Scientist: The target is an Sm domain-containing protein from Brachycera: MENDPILKPAPPAEALSECRENLRKWLGKPFRVVITDGRILQGIFNCTDKDANIVLTMSDEYLEEGQEARHLGSVMIPGKHIVSVHVDSSMLVNVI

The starting design is a 74-residue minibinder: SLREAIKEVFKDYEKPIKIKYKKSGEIEIEDENGEVYEAATPDKNGIIQLKEDDEKSKKILKYFKYLKYLLLKN

Predicted structure:
Amino acid sequence: MENDPILKPAPPAEALSECRENLRKWLGKPFRVVITDGRILQGIFNCTDKDANIVLTMSDEYLEEGQEARHLGSVMIPGKHIVSVHVDSSMLVNVI
Amino acid sequence: SLREAIKEVFKDYEKPIKIKYKKSGEIEIEDENGEVYEAATPDKNGIIQLKEDDEKSKKILKYFKYLKYLLLKN
């Protein structure tokens, strides 16, 4: 069934649309990303891929909470180094 | 979770650029045609600053721009 090209894709459109809508609503939101070495990267969520690599724009790097930020601009964060992601609006995002 | 949502959205129509982490600290990118090239040198945990005038950064940004387009198209 899953390997049969004659039939429509197995997942219902509503479930796939829900996953898309979640990603779409996160686009353009400020993300706060903690990585495995303890650094905090905060910027605008621009895009991601199937390996959960995250591109942030206008990003700032903090060595620890409350420290002065270093402006990095656009960055790609390897998915395997992401510890947590928080959306600074009304949403919490559980990554990994 | 974000990771699970990403996997569901991209599993059926992704033609991925594969990103591989070498132990030397280099990041290797394989594009959709199977061509392999080295990305810009990452920092300690592989964080890559993406610079618009850097050709390797442009390829990474082009890949993510395409994925963003696919996400928004539907």
């Amino acid at each position: 069934m899953e390997n049969d090209p004659i039939l429509k894709p197995a997942p219902p459109a509503e479930a796939l649309s829900e996953c898309r809508e979640n990603l779409r609503k996160w686009l353009g939101k400020p993300f706060r990303v903690v990585i495995t070495d303890g650094r905090i990267l905060q910027g605008i969520f621009n895009c991601t891929d199937k390996d959960a690599n995250i591109v942030l724009t206008m990003s700032d790097e903090y060595l620890e909470e409350g420290q002065e930020a270093r402006h990095l601009g656009s960055v790609m964060i390897p998915g395997k180094h992401i510890v947590s992601v928080h959306v600074d609006s009304s949403m919490l995002v559980n990554v990994i | 979770s974000l990771r699970e949502a990403i996997k569901e959205v991209f599993k059926d129509y992704e033609k991925p650029i594969k990103i591989k982490y070498k132990k030397s600290g280099e990041i290797e990118i394989e594009d959709e045609n199977g061509e392999v090239y080295e990305a810009a040198t990452p920092d300690k945990n592989g964080i890559i600053q993406l610079k618009e005038d850097d050709e390797k950064s442009k390829k990474i940004l082009k890949y993510f721009k395409y994925l963003k387009y696919l996400l928004l198209k539907n």

Where does it sit?

Colleague: Binder residues 47 to 50 run alongside target S74 to I77, and the binder's helix lies across target R20 to L27 and C47 to D49. Its N-terminal segment reaches target C19, L23 and W26. All structures and binding effects here are predictions from modelled interfaces, not measurements. Each variant is compared with the incumbent, the best design so far.

Scientist: Is the variant with F10->H, Y13->F and Y21->R expected to keep, gain or lose binding?

Colleague: Likely to lose it. Binder Y21 hydrogen-bonds to target N53 and rests on P78 and K80, where arginine might meet repulsion. Binder F10 and Y13 only graze the target. The variant has no reliable placement, so the cause is uncertain.

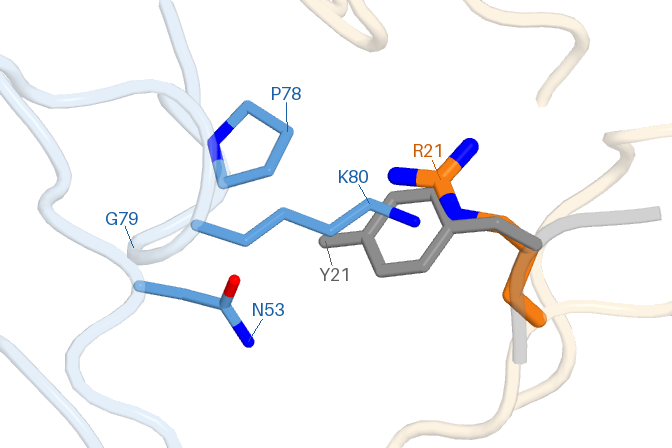
Y21->R near target N53, P78 and K80, with the old side chain gray, the new one orange and target residues blue. Dashes in these pictures mark polar contacts in a single prediction; some don't hold up in repeat predictions, and the text doesn't count them.

Scientist: Do R3->H and N74->D reduce binding?

Colleague: No, predicted binding holds. Binder position 3 moves from target A52 to V95. At binder position 74, a backbone hydrogen bond to target R24 gives way to a salt bridge with R20. The exchanges bring no clear advantage, so the incumbent stays.

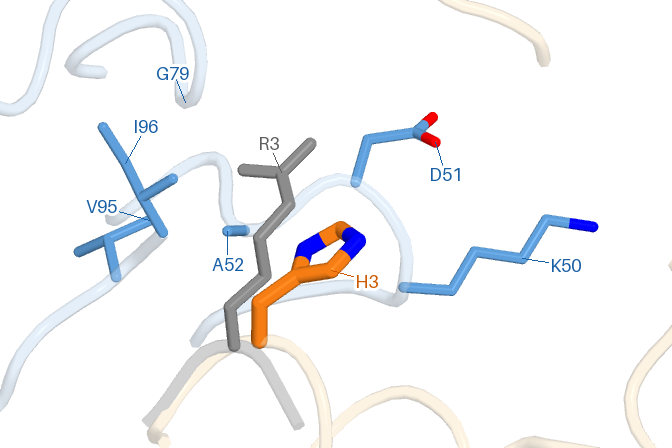
R3->H among target K50, A52 and V95.

Scientist: Will the target be bound less tightly after F64->L and N74->Y?

Colleague: Yes, less tightly, by prediction. Binder F64 covers target C47, T48, D49, V55 and M76, and leucine may fill that patch poorly. Binder N74, the hydrogen-bond partner of target R24, changes too, and the modelled complex is too uncertain to separate them.

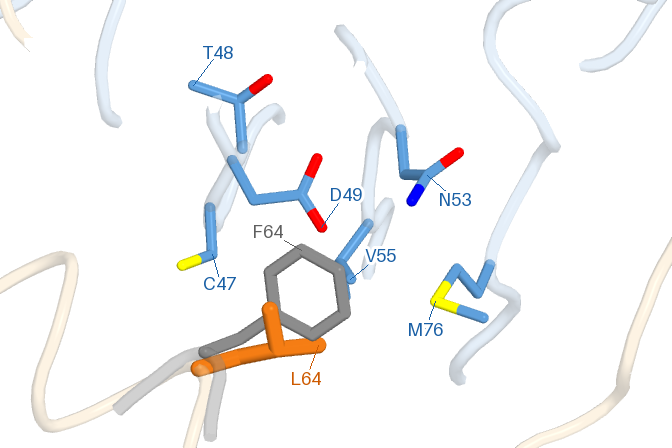
F64->L facing target C47, D49, V55 and M76.

Scientist: Should I expect F10->H, Q49->F and L71->N to boost binding?

Colleague: No, expect a decline, with no dependable pose. Binder L71 lies against target R20, L23, R24 and L27, a largely greasy surface that probably suits asparagine badly. Binder Q49 also gives up the amide that can hydrogen-bond to target L72's backbone.

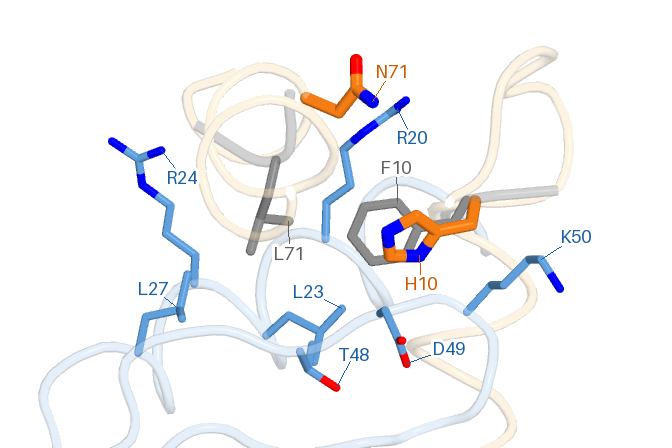
L71->N and F10->H near target R20, L23, R24 and K50.

Scientist: I'm tempted to drop E14->Q, I48->V and L72->M from the panel. Would I miss a better binder?

Colleague: No, it is predicted to bind about the same, and the incumbent stays. Binder V48 keeps the backbone hydrogen bond to target M76, which needs no particular side chain. Binder position 72 shifts from target L27 to R24, and position 14 has no lasting contact either way.

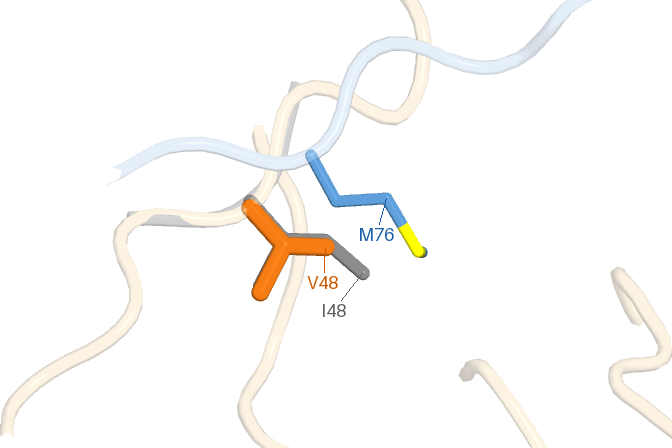
I48->V beside target M76.

Scientist: If A5->P and L70->Y were the only differences from the incumbent, would binding remain the same?

Colleague: No, predicted binding increases greatly, making this the new incumbent. Binder P5 touches target C19 as alanine does, while Y70 loses leucine's backbone hydrogen bond to target R20. Those contacts don't explain the gain. Elsewhere, binder R3 bonds to target I82's backbone, F10 settles on T48 and K68 reaches N46. Proline may stiffen the N-terminal segment, but neither mutation is tested alone.

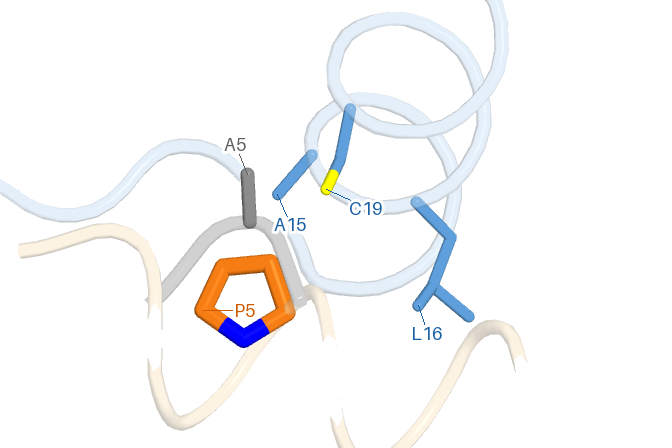
A5->P beside target A15, L16 and C19.

Scientist: What is expected of D43->F, N45->S and L72->F: a gain, a loss or no change?

Colleague: A large loss is likely. Binder F43 packs on target E61, R70 and L72 but forfeits aspartate's salt bridge with R39. Binder S45 exchanges hydrogen bonds to target D37 and H81 for a backbone bond to R39. Binder F72 spreads onto target L23 and R24, while neighbouring L71 loses R24 and L27, which suggests crowding.

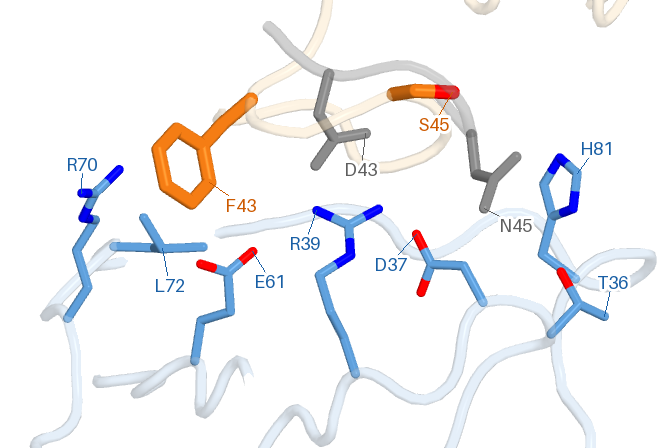
N45->S and D43->F near target D37, R39, E61 and H81.

Scientist: Do F10->M, Y21->R and K68->L reduce binding?

Colleague: Yes, the predicted reduction is large. Binder M10 keeps target K50 but loses T48 and D49. Binder R21 leaves target P78 and K80, and binder L68 keeps L27 and C47 but misses N46. Every mutated position covers less of the target, so each may contribute.

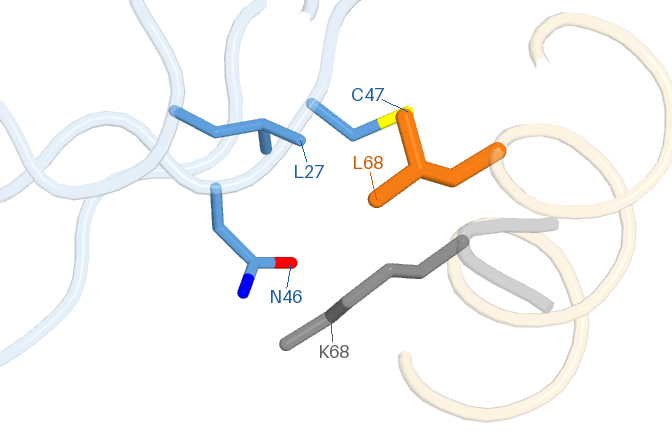
K68->L beside target L27, N46 and C47.

Scientist: Will binding be less tight after L50->N, F64->Q and L71->Y?

Colleague: Yes, far less tight in the prediction, which finds no convincing pose. Binder L50 and F64 share target V55 and M76, so amides would put polar groups against a hydrophobic patch. Tyrosine may also be too bulky for binder L71's place on the target helix.

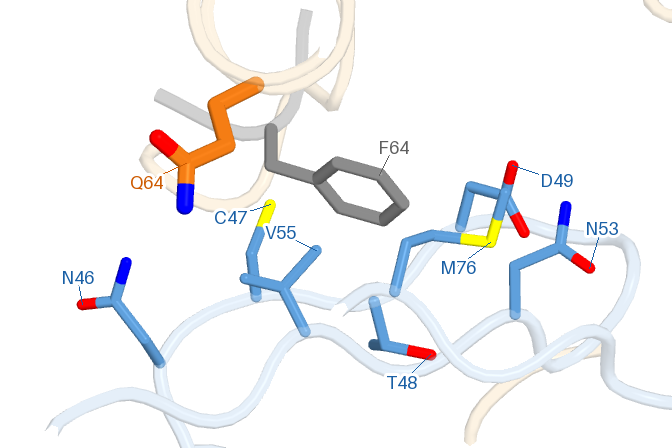
F64->Q facing target C47, D49, V55 and M76.

Scientist: Should I expect a boost from I19->L, Y21->I and Q49->I?

Colleague: Yes, a boost is likely, and this becomes the incumbent. Binder I21 keeps target P78 and leaves K80; a compact hydrophobic residue plausibly suits that proline ring. Binder L19 only brushes target M76, which I48 now packs against. Binder I49 loses the hydrogen bond to target L72. With these lighter contacts, the gain is not fully explained.

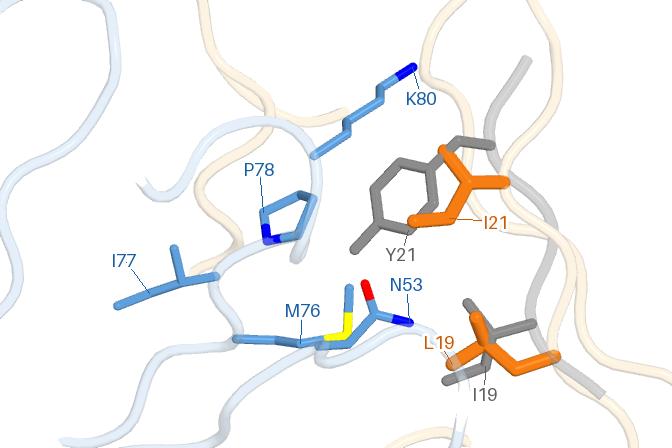
Y21->I and I19->L near target N53, M76, P78 and K80.

Scientist: Would dropping E8->L, I17->V and A40->P mean missing a better binder?

Colleague: No, drop it; predicted binding declines sharply and the placement is unreliable. Binder E8 rests on target P11 and L16, while I17 and A40 have no persistent target contact. The latter mutations could disturb the binder's own fold, but the contacts cannot say.

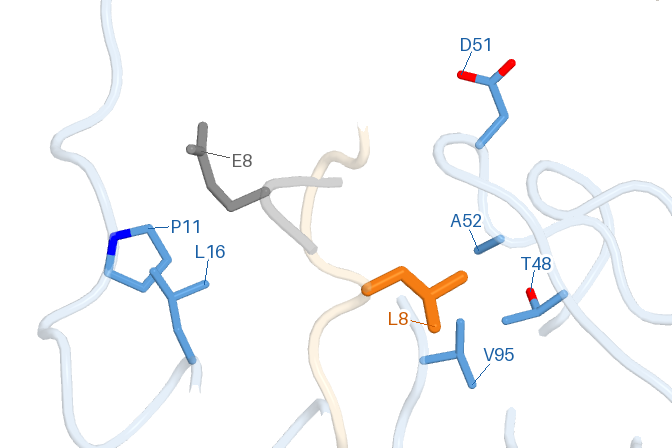
E8->L near target P11, L16 and T48, with the variant laid onto the earlier pose.

Scientist: With E8->L, K15->P and T41->K as the only differences, would binding remain the same?

Colleague: No, it is predicted to increase, giving a new incumbent. Binder position 8 leaves target P11 and L16, and its leucine settles among L23, W26, F31, T48 and I54, a mostly hydrophobic pocket ill suited to glutamate. Binder P15 removes a positive charge near target K50, while K41 stays clear of the target. E8->L also appears in the previous variant, so its companions evidently matter.

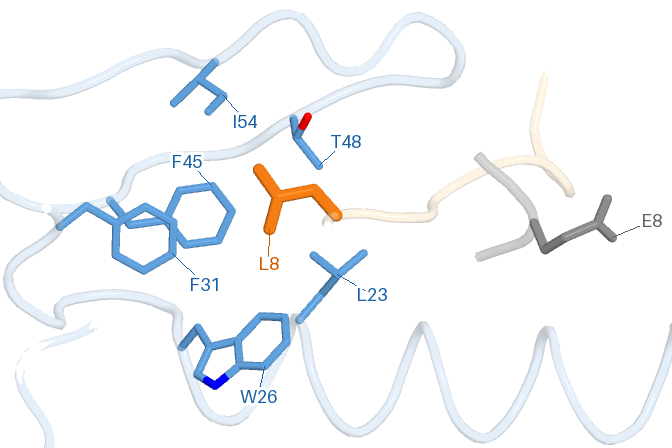
E8->L among target L23, W26, F31 and I54, with the old binder laid onto the new pose.

Scientist: Are L2->Y, V9->W and Y70->D expected to keep, gain or lose binding?

Colleague: Likely to lose it. Binder Y2 gains contact with target W26, I54 and V85, W9 moves from C19 to R20, L23 and T48, and D70 forms a salt bridge with R20. However, binder F10 loses target T48, and N74 its bond to R20. The newcomers may be competing for surface that is already well used.

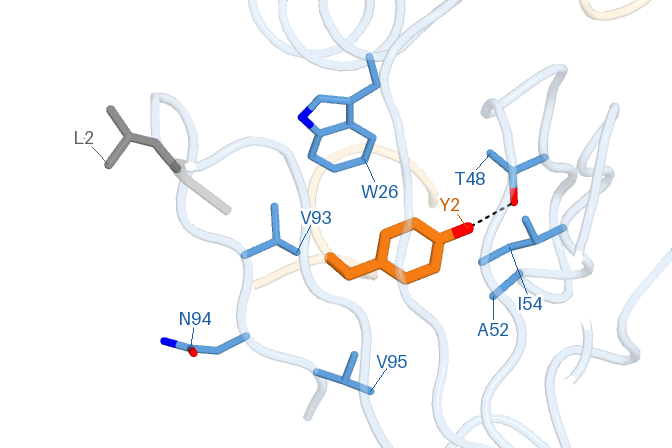
L2->Y near target W26, T48 and I54, with the old binder laid onto the new pose.

Scientist: Do E14->R and F64->M reduce binding?

Colleague: Yes, heavily, according to the prediction, and no pose is trustworthy. Binder E14 lies against target K50, where arginine would bring like charges together. Methionine at binder position 64 stays hydrophobic but lacks the broad ring spanning target C47 to M76. Either could be responsible.

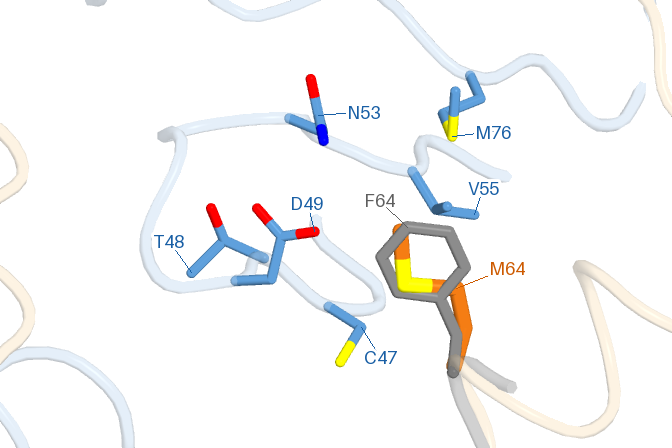
F64->M facing target C47, N53, V55 and M76.

Scientist: Will the target be held less tightly after I47->V, L50->E and L72->F?

Colleague: Yes, much less tightly by prediction, with no credible placement. Glutamate at binder position 50 would press a charge against target V55, V75 and M76. Valine shortens binder I47, which reaches target I35, V75 and I77, and phenylalanine enlarges binder L72 beside target L27. The charge is a plausible but unproven cause.

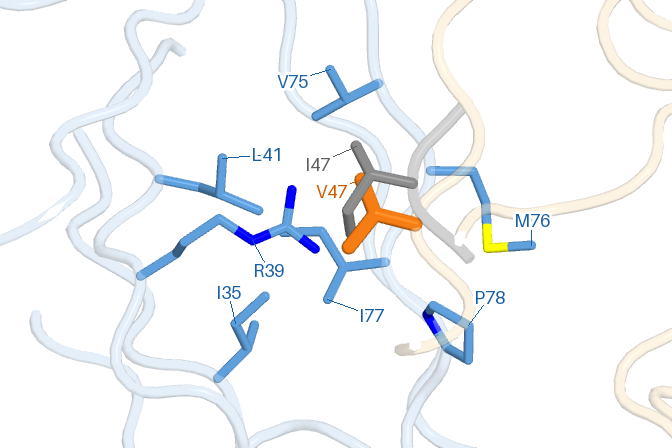
I47->V near target I35, V75 and I77.

Scientist: Should I expect E4->Q, I6->R and D12->S to boost binding?

Colleague: No, expect a steep decline. All the mutated positions lose steady contact. In this incumbent, binder I6 nestles among target W26, F31, V85 and V87 and pairs with V85's backbone, a poor setting for arginine. Serine cannot keep binder D12's salt bridge with target R20. Binder E4 has little contact to lose.

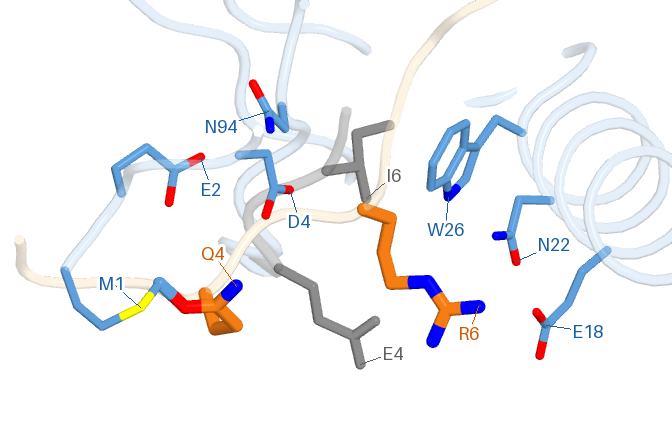
I6->R and E4->Q near target E18, N22 and W26, with the old binder laid onto the new pose.

Scientist: If I leave out P5->I, L50->R and F64->T, am I missing a better binder?

Colleague: No, predicted binding declines. The pose shifts, and binder position 5 moves from target H86 to C19 and L23. Binder R50 merely grazes target S74, losing leucine's packing and backbone hydrogen bond. Binder T64 retains only target C47 and V55. Both lose M76, which suggests this patch needs substantial hydrophobic side chains.

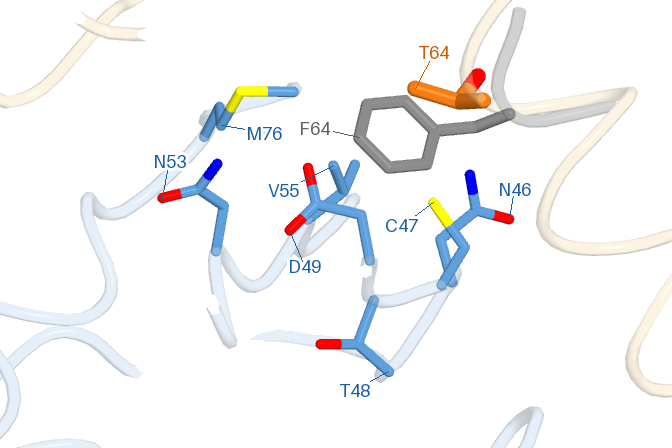
F64->T facing target C47, V55 and M76.

Scientist: If only I6->M, Y63->N and N74->I differed from the incumbent, would binding remain the same?

Colleague: No, a large decrease is predicted. Binder M6 sits on target L23, T48 and A52, giving up the W26 and F31 pocket and the pairing with V85. Binder N63 loses tyrosine's hydrogen bond and packing with target D49. Binder I74 packs on target R20 and bonds to R24, while L71 loses R20.

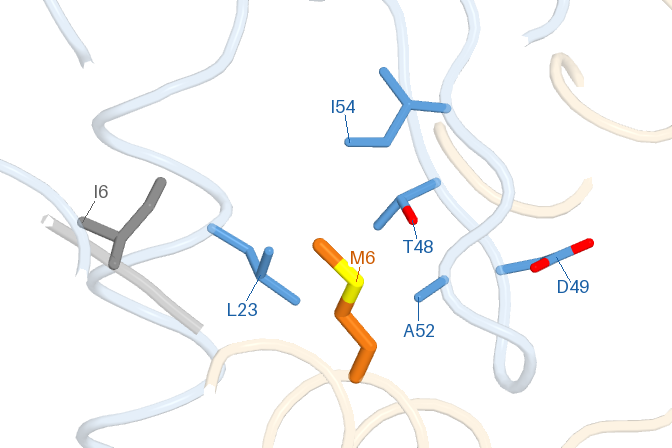
I6->M near target L23, T48 and A52, with the old binder laid onto the new pose.

Scientist: Which design comes out best?

Colleague: The one carrying A5->P, E8->L, K15->P, I19->L, Y21->I, T41->K, Q49->I and L70->Y. It has a confidently modelled interface and is predicted to bind far better than the start.

Its sequence is: SLREPIKLVFKDYEPPIKLKIKKSGEIEIEDENGEVYEAAKPDKNGIIILKEDDEKSKKILKYFKYLKYYLLKN

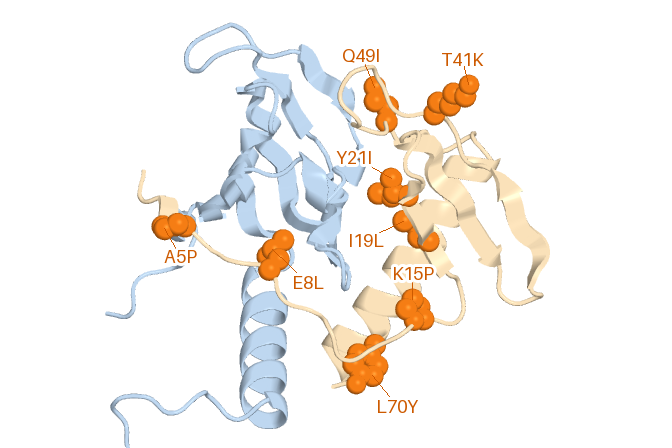
The final complex, with the target pale blue, the binder pale orange and side chains that differ from the start as orange spheres.

Scientist: What does this target want from a binder?

Colleague: The predictions favor well-fitted hydrophobic side chains: binder I6 and L8 around target W26 and F31, I47 on I35, V75 and I77, L50 and aromatic F64 over V55 and M76, and L71 on L23 and L27. Binder F10 covers target T48, and I21 rests on P78.

They also favor keeping the backbone pairing of binder positions 6, 48 and 50 with target V85, M76 and S74. The polar partners are binder D12 for target R20, N45 for D37 and Y63 for D49.

Because the mutations come in groups, single-position lessons remain inferences. Still, the predictions argue against polar or charged residues at binder positions 6, 50 and 71, anything smaller than phenylalanine at 64, arginine at 21, and extra bulk that displaces an existing contact.